The target is NADH dehydrogenase subunit E from Rhodobacterales.

Target sequence: MKKIAFACAALGMTAACVMPPKDVTQQDLEQFDAAVASIGCDLVGESDYLPVELQTGLTREKLLEVASYKVSTDEAVSLENGGVRLVTGVCTPKEV

Starting antibody Fv, with heavy (HC) and light (LC) chains each numbered sequentially: VH: DVQLQESGPSLVKPSQTLSLTCSVTGDSIAYHFWSWIRKFPGNRLEYMGYVANSKSSAYNPSLKSRISITRDTSKNQYYLDLNSVTTEDTATYYCANLIKNYWGQGTLVTVSA VL: DIVLTQSPATLSVTPGNSVSLSCRASQSISNNLHWYQQKSHESPRLLIKYTSQSISGIPSRFSGSGSGTDFTLSINSVETEDFGMYFCQQPTLFLFTFGGGTKLEIK

Co-folded model of the target and the binder:
Amino acid sequence: MKKIAFACAALGMTAACVMPPKDVTQQDLEQFDAAVASIGCDLVGESDYLPVELQTGLTREKLLEVASYKVSTDEAVSLENGGVRLVTGVCTPKEV
Amino acid sequence: DVQLQESGPSLVKPSQTLSLTCSVTGDSIAYHFWSWIRKFPGNRLEYMGYVANSKSSAYNPSLKSRISITRDTSKNQYYLDLNSVTTEDTATYYCANLIKNYWGQGTLVTVSA
Amino acid sequence: DIVLTQSPATLSVTPGNSVSLSCRASQSISNNLHWYQQKSHESPRLLIKYTSQSISGIPSRFSGSGSGTDFTLSINSVETEDFGMYFCQQPTLFLFTFGGGTKLEIK
């Protein structure tokens, strides 16, 4: 079991617990956030994924698993044309 | 082991809504992208879309006006609703998680008057 | 956005011969291309991931190559159980897409 904290309390008593992907470390999550923020918070196309992979050293497979986890925990949102947008940290929307 | 199982009607009349359920055991649907794919009689596969949570879904543009994919994490199920079906929607429907390589067995849905 | 074009649409082969199936992407997808097999009345089966990575339980006669926009699935010494549909699929952008498929049939 990774030392990644569970998000159970944030989802309330009746919601299913959200578990991080297997083999994803806290460092992987932090590197993902920093890399995506550095390119403008959106992962939409190949031109976005390549710099993130280069910065983090993550394989495409692990990067996709992290992105799906971030969406499931509401740290990122799906975009209509595909892709995801990080919405935490420096990527936090300025207005509600 | 992880299992995905489709359930729902095998026959739907034109103009009705096709509604299917995917029941997942052995893993939680609370994370990852959970998809619907269909195979037409001509053996062509079409990726229909996914749900990740109640606010995050995306759909094939060709279906965007008629499709909804939703989930219920308390039941560990996710759903397909396809509105205003025609005979062109006759296909075998699969639930799947393409990142984890999970596939259901598929369910044939025929749209016929 | 990303269109995958497979050729040929149908490939007739005598068992024991080798074949190559083509998939072309409308824009570069690096090595992000998977190959699936689908036999009648079965779910799609993942054969090759990320262009050339093997999958446990898949016969070694299946191999993949390519990069960027041009990808190939090779089947060395086709066996009778290999006949069916073959699809390429890309995992980029989370709106995954499939190619139109190649039907491999007995000659």
């Amino acid at each position: 079991m990774k030392k990644i904290a569970f998000a159970c309390a944030a989802l309330g008593m009746t919601a299913a617990c959200v578990m991080p992907p297997k083999d994803v470390t806290q460092q992987d999550l932090e590197q993902f956030d920093a890399a995506v923020a550095s390119i403008g918070c959106d992962l939409v196309g190949e031109s976005d994924y390549l710099p993130v992979e280069l910065q983090t050293g993550l394989t495409r497979e692990k990067l996709l698993e992290v992105a799906s986890y971030k969406v499931s925990t509401d740290e990122a949102v799906s975009l209509e044309n595909g892709g995801v947008r990080l919405v935490t940290g420096v990527c936090t929307p300025k207005e509600v | 082991d992880v299992q995905l199982q489709e359930s729902g009607p095998s026959l739907v009349k034109p103009s009705q809504t096709l509604s299917l359920t995917c029941s997942v055991t052995g893993d939680s649907i609370a994370y990852h992208f959970w998809s619907w794919i269909r195979k037409f009689p001509g053996n062509r596969l079409e990726y229909m879309g996914y749900v990740a949570n109640s606010k995050s879904s995306a759909y094939n543009p060709s279906l965007k006006s008629r499709i909804s994919i939703t989930r219920d994490t308390s039941k560990n199920q996710y759903y397909l609703d396809l509105n205003s079906v025609t005979t062109e929607d006759t296909a075998t429907y699969y639930c799947a998680n393409l990142i984890k390589n999970y596939w259901g067995q598929g369910t044939l849905v025929t749209v016929s008057a | 956005d990303i269109v995958l074009t497979q050729s040929p649409a149908t490939l007739s082969v005598t068992p024991g011969n080798s074949v190559s199936l083509s998939c072309r992407a409308s824009q570069s997808i690096s090595n992000n291309l998977h190959w699936y097999q689908q036999k009648s009345h079965e779910s799609p089966r993942l054969l090759i991931k990320y262009t050339s990575q093997s999958i446990s339980g898949i016969p070694s006669r299946f191999s993949g190559s390519g990069s960027g926009t041009d990808f190939t699935l090779s089947i060395n010494s086709v066996e009778t159980e290999d006949f069916g549909m073959y699809f390429c699929q890309q995992p980029t952008l989370f709106l995954f897409t499939f190619g139109g498929g190649t039907k491999l049939e007995i000659k």

All structures and binding changes here are a computer model's predictions, not measurements.

## Design 1

Combining HC A30G, F33I and S56N with LC F94V is predicted to diminish binding. In the starting antibody, our first template, HC Phe33 rests against target Ser68 and Val71, while LC Phe94 meets target Leu64, Ala67 and Val84. HC Ser56 hydrogen-bonds to the target Ser78 backbone, and HC Ala30 grazes target Ser72. Shrinking both aromatic side chains may loosen the packing, but the variant has no reliable pose, and no single mutation can be blamed.

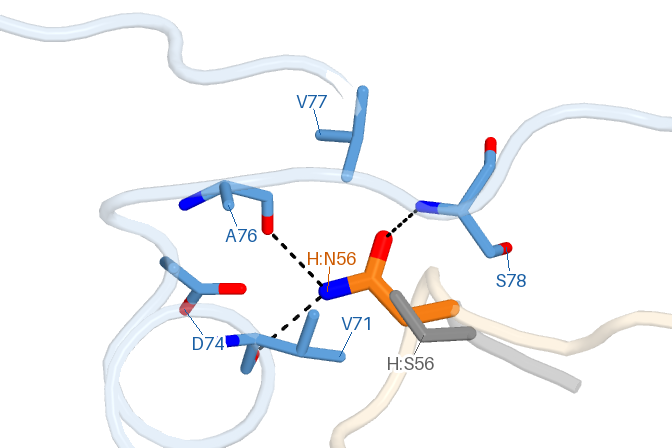
HC S56N, with the old side chain in gray, the new one in orange, and target residues including Val71, Asp74 and Ser78 in blue. The close-ups each come from a single predicted structure, whose polar contacts are dashed; the text counts only contacts that most of the models share.

## Design 2

HC Y50G underperforms in silico. The template's tyrosine, in CDR-H2, both leans on target Ser78 and hydrogen-bonds to it. The variant cannot be placed with confidence, but glycine has neither ring nor hydroxyl, so it probably gives up both interactions.

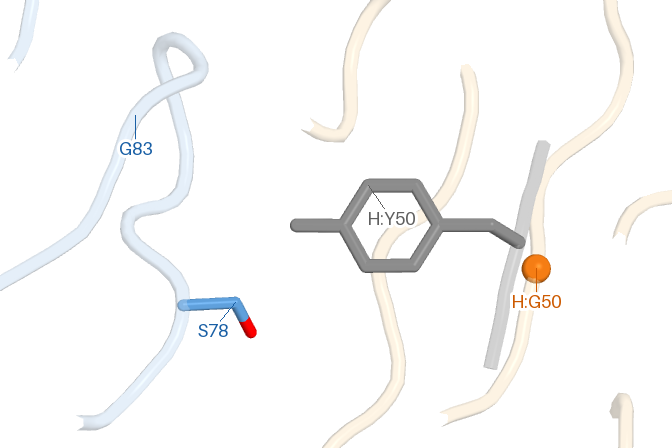
HC Y50G beside target Ser78 and Gly83.

## Design 3

On its own, HC S56N is predicted to boost binding greatly. Serine at this CDR-H2 position reaches only target Ser78. Asparagine keeps the hydrogen bond to that residue's backbone, adds one to target Asp74, and nestles against target Val71 and Val77. Its longer side chain ends in an amide that can both donate and accept hydrogen bonds, which seems to suit this site.

Elsewhere, HC Tyr31 and His32 gain contact with target Tyr69, and HC His32 bonds to the target Glu65 backbone, while LC Thr92 leaves target Tyr49. The same mutation appears in design 1, where its companions apparently mask the benefit. Design 3 becomes the template.

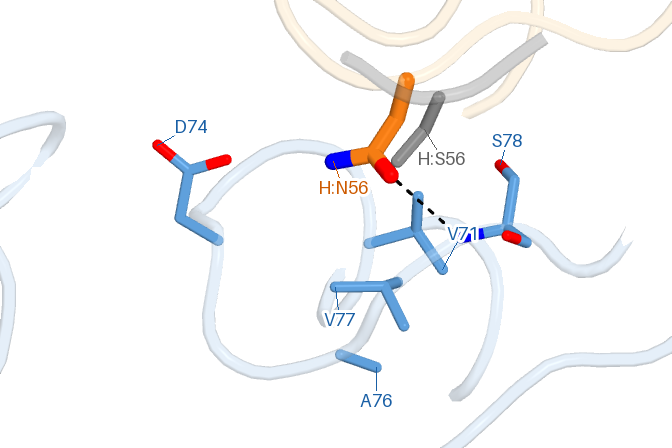
HC S56N among target Val71, Asp74, Ala76, Val77 and Ser78.

## Design 4

With HC I99T, the antibody is expected to be a much weaker binder. This CDR-H3 isoleucine lies against Leu64 and Glu65 on a target helix. The smaller, more polar threonine makes no lasting contact, and HC His32 also loses its hydrogen bonds to target Glu65 and Ser68. Nonpolar bulk here may help seat the neighboring loop as well.

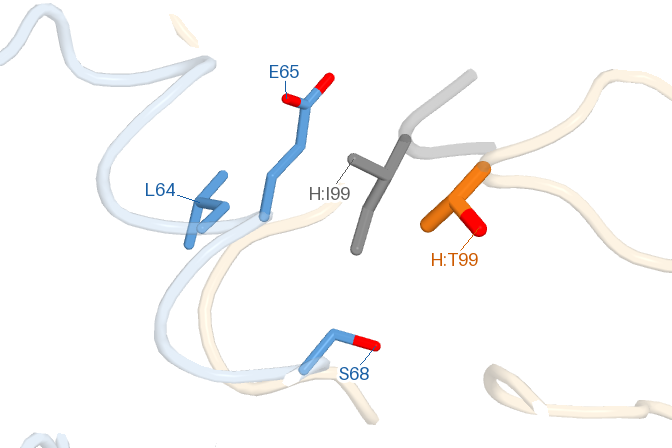
HC I99T facing target Leu64, Glu65 and Ser68.

## Design 5

LC I55V, T92V, F94L and L95P together are predicted to be severely damaging. In the template, LC Ile55 makes no regular contact, but the other residues form a stretch of CDR-L3 that touches target Glu46, Leu64, Ala67, Gly82 and Val84. Proline restricts the backbone and could disturb the adjacent main-chain hydrogen bond between LC residue 94 and target Gly82. Without a trustworthy pose or a separate test, that remains a guess.

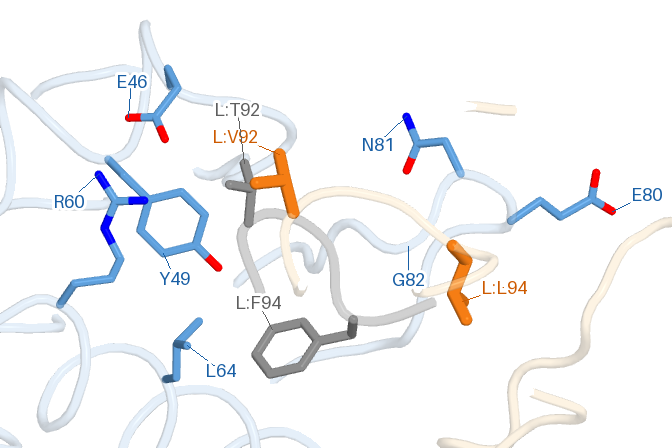
LC F94L and T92V, overlaid on the template's pose near target Glu46, Leu64 and Gly82.

## Design 6

HC N56R is predicted to diminish binding. Arginine preserves the packing with target Val71 and Val77 and forms a salt bridge with target Asp74, but drops the hydrogen bond to the target Ser78 backbone. New contacts elsewhere, including HC Tyr31 with target Met19, do not make up the difference. A compact amide that reaches the backbone appears to be worth more here than a complementary charge.

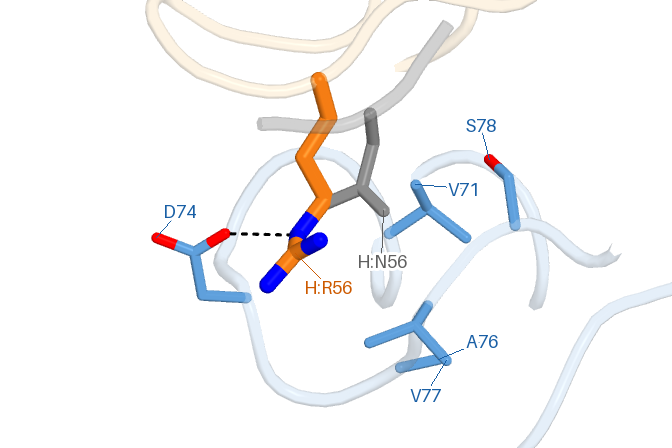
HC N56R with target Val71, Asp74, Val77 and Ser78.

## Design 7

The pairing of HC H32K and LC T92V outperforms the template in silico. HC His32, in CDR-H1, touches target Pro21 and Tyr69 and hydrogen-bonds with target Glu65, Ser68 and Ser72, whereas lysine only brushes Pro21 and Ser72. LC residue 92 moves from target Glu46 to Gly45. Nearby, LC Leu93 picks up target Gly82 and LC Phe94 picks up target Ser68, although HC Ala52 and Ile99 lose some packing.

CDR-L3 may sit better, but with so much lost, the contacts do not readily explain the gain. Both mutations enter the template.

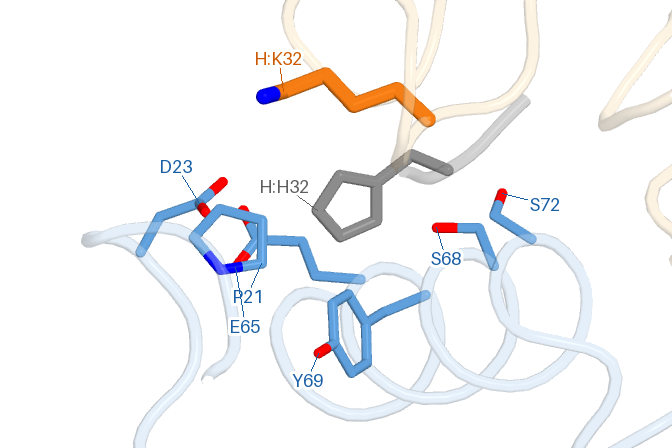
HC H32K near target Pro21, Glu65, Ser68, Tyr69 and Ser72.

## Design 8

HC Y31S is predicted to be tolerated, with binding about level. The CDR-H1 tyrosine covers target Pro21, Tyr69 and Thr73, while serine touches target Val18 instead, and LC Phe94 slips away from target Ser68. For all its contacts, the ring seems to contribute little overall. The template keeps tyrosine.

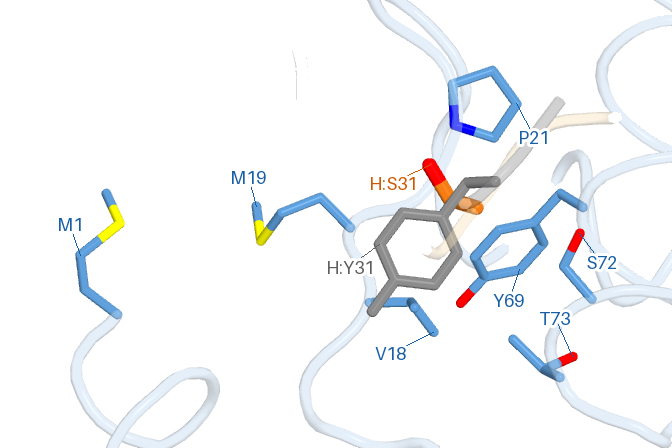
HC Y31S alongside target Val18, Pro21, Tyr69 and Thr73.

## Design 9

A design carrying HC Y31S and F33A with LC L93N and F94L is expected to be a stronger binder. Where LC Leu93 simply rests on target Val44 and Gly82, asparagine hydrogen-bonds to the backbones of target Val44 and Asn81 while touching Tyr49 and Gly82. LC Leu94 gives up target Val84 but retains the helix contacts and the main-chain bond to target Gly82.

HC Ser31 still reaches target Tyr69. HC Ala33 loses most of phenylalanine's packing, while HC Ala52 settles against target Val71 and Ser72. Pairing an amide with exposed loop backbone is a plausible source of the gain, though nothing isolates it. All four mutations carry forward into the template.

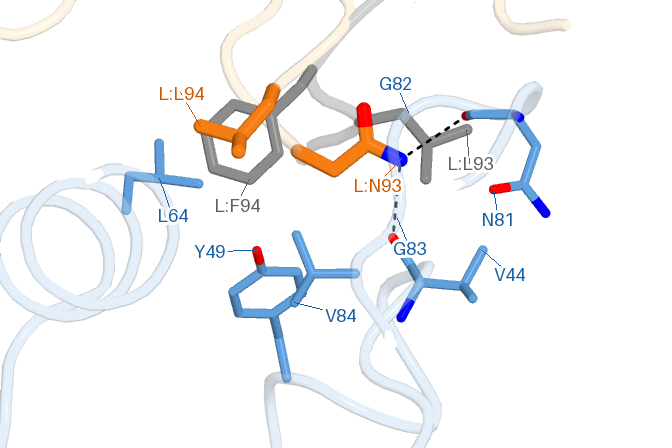
LC F94L and L93N amid target Val44, Tyr49, Leu64, Asn81 and Gly82.

## Design 10

LC S28T and S30V leave predicted binding essentially unchanged. Both sit in CDR-L1 near target Glu46. Residue 28 skims it either way, and residue 30 trades a hydrogen bond for packing. That bond may be worth little because water can replace it. The template stays as it is.

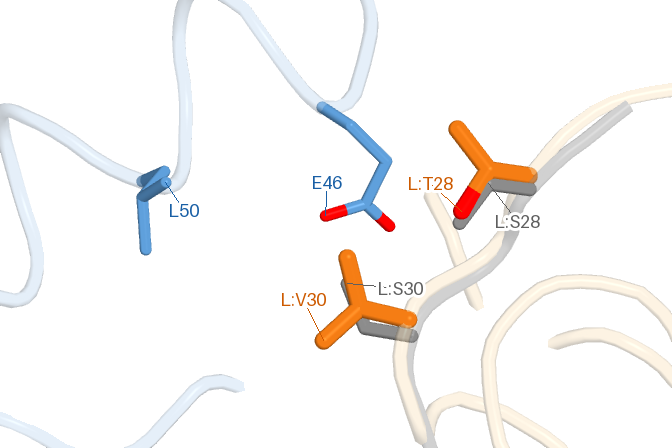
LC S30V and S28T next to target Glu46 and Leu50.

## Design 11

HC N53R and I99A, joined by LC N93V and L94W, underperform badly in silico. The template's HC Asn53 hydrogen-bonds to target Ser72 and Asp74, and its LC Asn93 to target Val44 and Asn81, so these mutations remove well-used amides. They also shrink HC Ile99 and enlarge LC Leu94, which both meet target Leu64. No dependable pose emerges, though design 4 suggests that losing the isoleucine contributes.

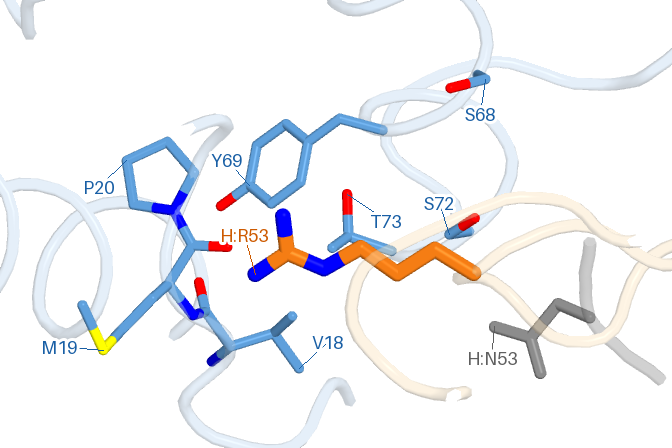
HC N53R, superimposed on the template's pose near target Ser68, Tyr69, Ser72 and Thr73.

## Design 12

LC Y50H is predicted to diminish binding sharply. This CDR-L2 tyrosine lies across target Arg60 and Glu61 and hydrogen-bonds to the Glu61 backbone. Histidine is also aromatic, but it is shorter and lacks the hydroxyl, so it probably cannot span the same gap. The variant's placement is too uncertain to confirm this.

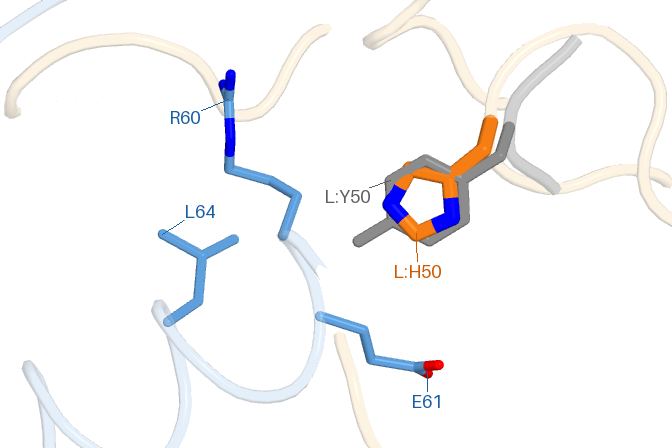
LC Y50H, laid onto the template's pose beside target Arg60, Glu61 and Leu64.

## Design 13

Introducing HC S31Q, A52H and N53S with LC V92W is predicted to be highly damaging. In the template, HC Ala52 fits against target Val71 and Ser72, HC Ser31 against target Tyr69, and LC Val92 against target Glu46. Larger replacements may crowd these sites, while serine at HC 53 may fall short of target Asp74. There is no convincing pose to separate these possibilities.

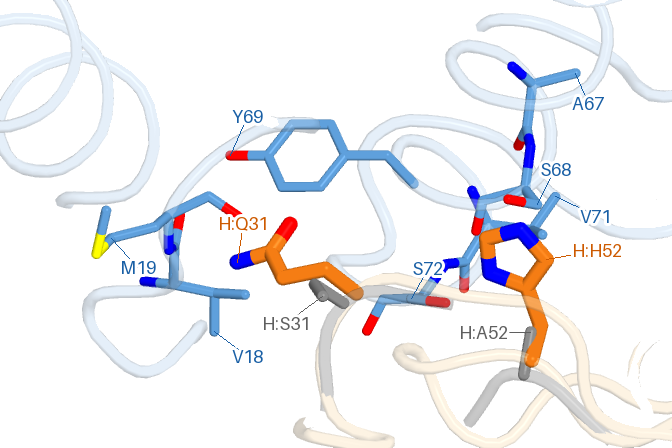
HC A52H and S31Q, overlaid on the template's pose near target Tyr69, Val71 and Ser72.

## Design 14

HC S31M plus A33N gives what is expected to be a far weaker binder. The template's small CDR-H1 residues sit near target Ser68, Tyr69 and Ser72, but neither replacement holds a steady contact. The antibody shifts, losing the HC Lys32 backbone bond to target Ser72 and the salt bridge from HC Lys64 to target Glu80. Size alone is an unlikely explanation, since earlier templates carry aromatic rings at both positions.

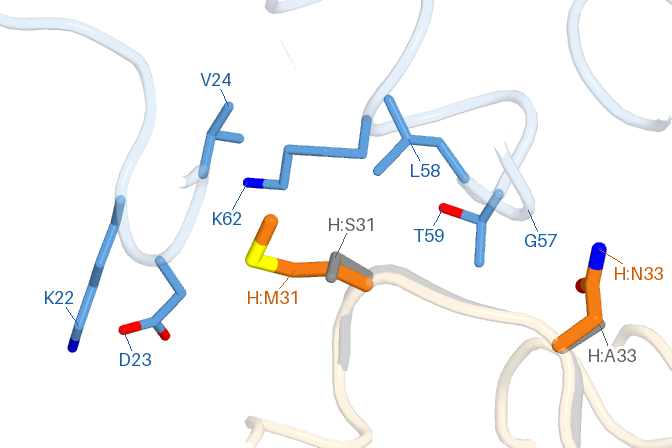
HC S31M and A33N, with the template laid onto the new pose near target Lys22, Asp23, Thr59 and Lys62.

## Design 15

HC A30Y, K32R and N56S with LC N93L underperform by a wide margin in silico. In the template, HC Ala30 touches target Val18 and HC Lys32 bonds to target Ser72 through its own backbone. The other two mutations restore starting residues, removing amides that grip the target's backbone. The pose is unresolved, but design 3 makes the loss of HC Asn56 a likely contributor.

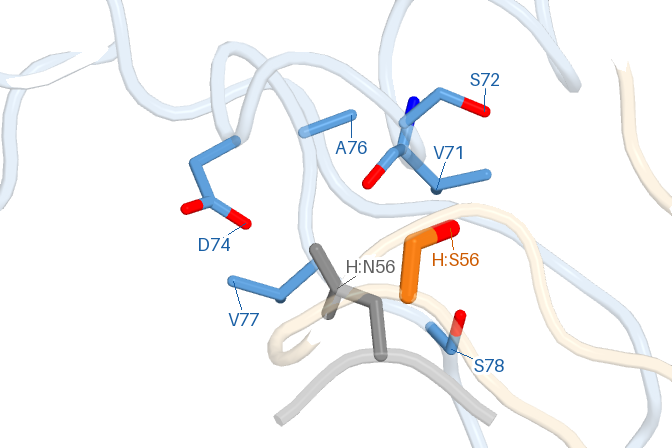
HC N56S, placed on the template's pose among target Val71, Asp74, Ala76 and Ser78.

## Design 16

Together, HC A33I and Y50K and LC P91E and L94I are predicted to diminish binding greatly. HC Ala33 and LC Pro91 only graze the target, whereas HC Tyr50 hydrogen-bonds to target Ser78 and LC Leu94 fits against target Leu64, Ala67 and Ser68. Removing the tyrosine echoes design 2, and isoleucine's branch near the backbone may fit the helix poorly. Both readings are tentative without a secure pose.

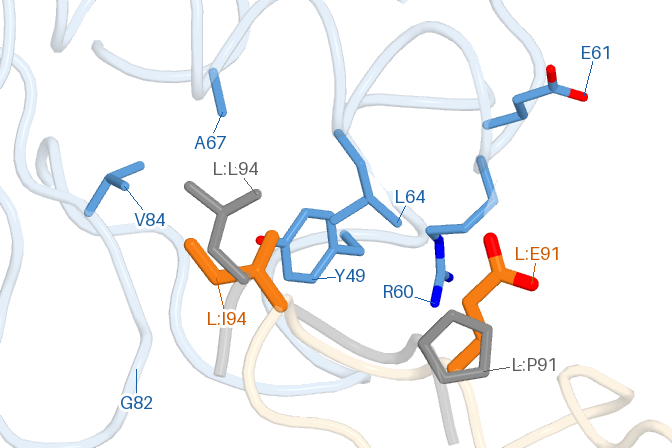
LC L94I and P91E near target Arg60, Leu64, Ala67 and Gly82.

## Design 17

With HC A30Y, S31Y, A33S and N56Y, a much weaker binder is expected. The template's CDR-H1 residues lie near target Val18, Tyr69 and Ser68, and design 8 suggests that tyrosine at HC 31 is acceptable. Suspicion falls more on HC 56, where a bulky ring replaces the amide bonded to target Asp74 and the nearby backbone. The model finds no clear placement, so the cause stays open.

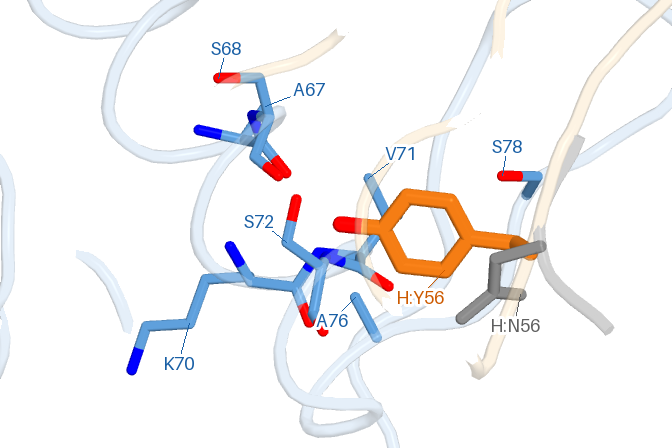
HC N56Y, superimposed on the template's pose near target Val71, Ala76 and Ser78.

## Design 18

HC N56L alone is predicted to be severely damaging. The template's asparagine hydrogen-bonds to target Asp74 and to the backbones of target Val71, Ala76 and Ser78. Leucine has a similar size and shape, but its side chain cannot form such bonds. Although the variant's pose is uncertain, the comparison suggests that this site depends on polar pairing as well as fit.

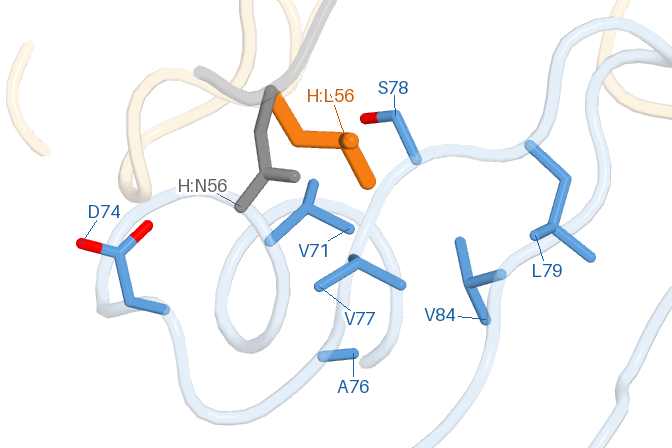
HC N56L, overlaid on the template's pose with target Val71, Asp74, Ala76 and Ser78.

## What the predictions favor

The best design overall is design 9, expected to be a far stronger binder than the starting antibody. It carries HC Y31S, H32K, F33A and S56N, and LC T92V, L93N and F94L.

Final sequence: VH: DVQLQESGPSLVKPSQTLSLTCSVTGDSIASKAWSWIRKFPGNRLEYMGYVANSKNSAYNPSLKSRISITRDTSKNQYYLDLNSVTTEDTATYYCANLIKNYWGQGTLVTVSA VL: DIVLTQSPATLSVTPGNSVSLSCRASQSISNNLHWYQQKSHESPRLLIKYTSQSISGIPSRFSGSGSGTDFTLSINSVETEDFGMYFCQQPVNLLFTFGGGTKLEIK

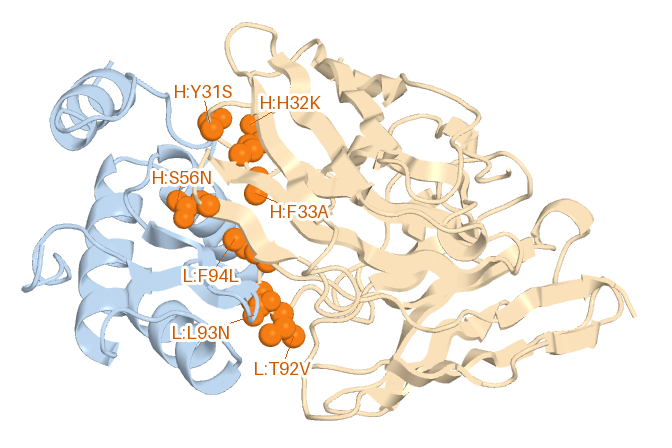
The whole final complex, with the target in pale blue, the antibody in pale orange, and side chains that differ from the start as orange spheres.

Along target residues 71 to 78, the predictions favor hydrogen-bonding side chains from CDR-H2. Asparagine at HC 56 has the clearest support, outperforming serine, arginine and leucine in single-mutation comparisons, with HC Tyr50 and Asn53 bonding alongside it. LC Asn93 offers similar chemistry to the target loops at Val44 and Asn81, though its benefit is seen only in combination.

On the target helix around Leu64, the model favors nonpolar packing from HC Ile99 and LC Leu94, plus the ring and hydroxyl of LC Tyr50. Lysines at HC 64, HC 100 and LC 49 pair with target Glu80, Glu65 and Glu61, respectively, but their importance is untested.

HC 31, LC 28 and LC 30 allow some variation. The changes the predictions most clearly discourage are replacing the amide at HC 56, putting a smaller polar residue at HC 99, and giving up the tyrosine at position 50 of either chain.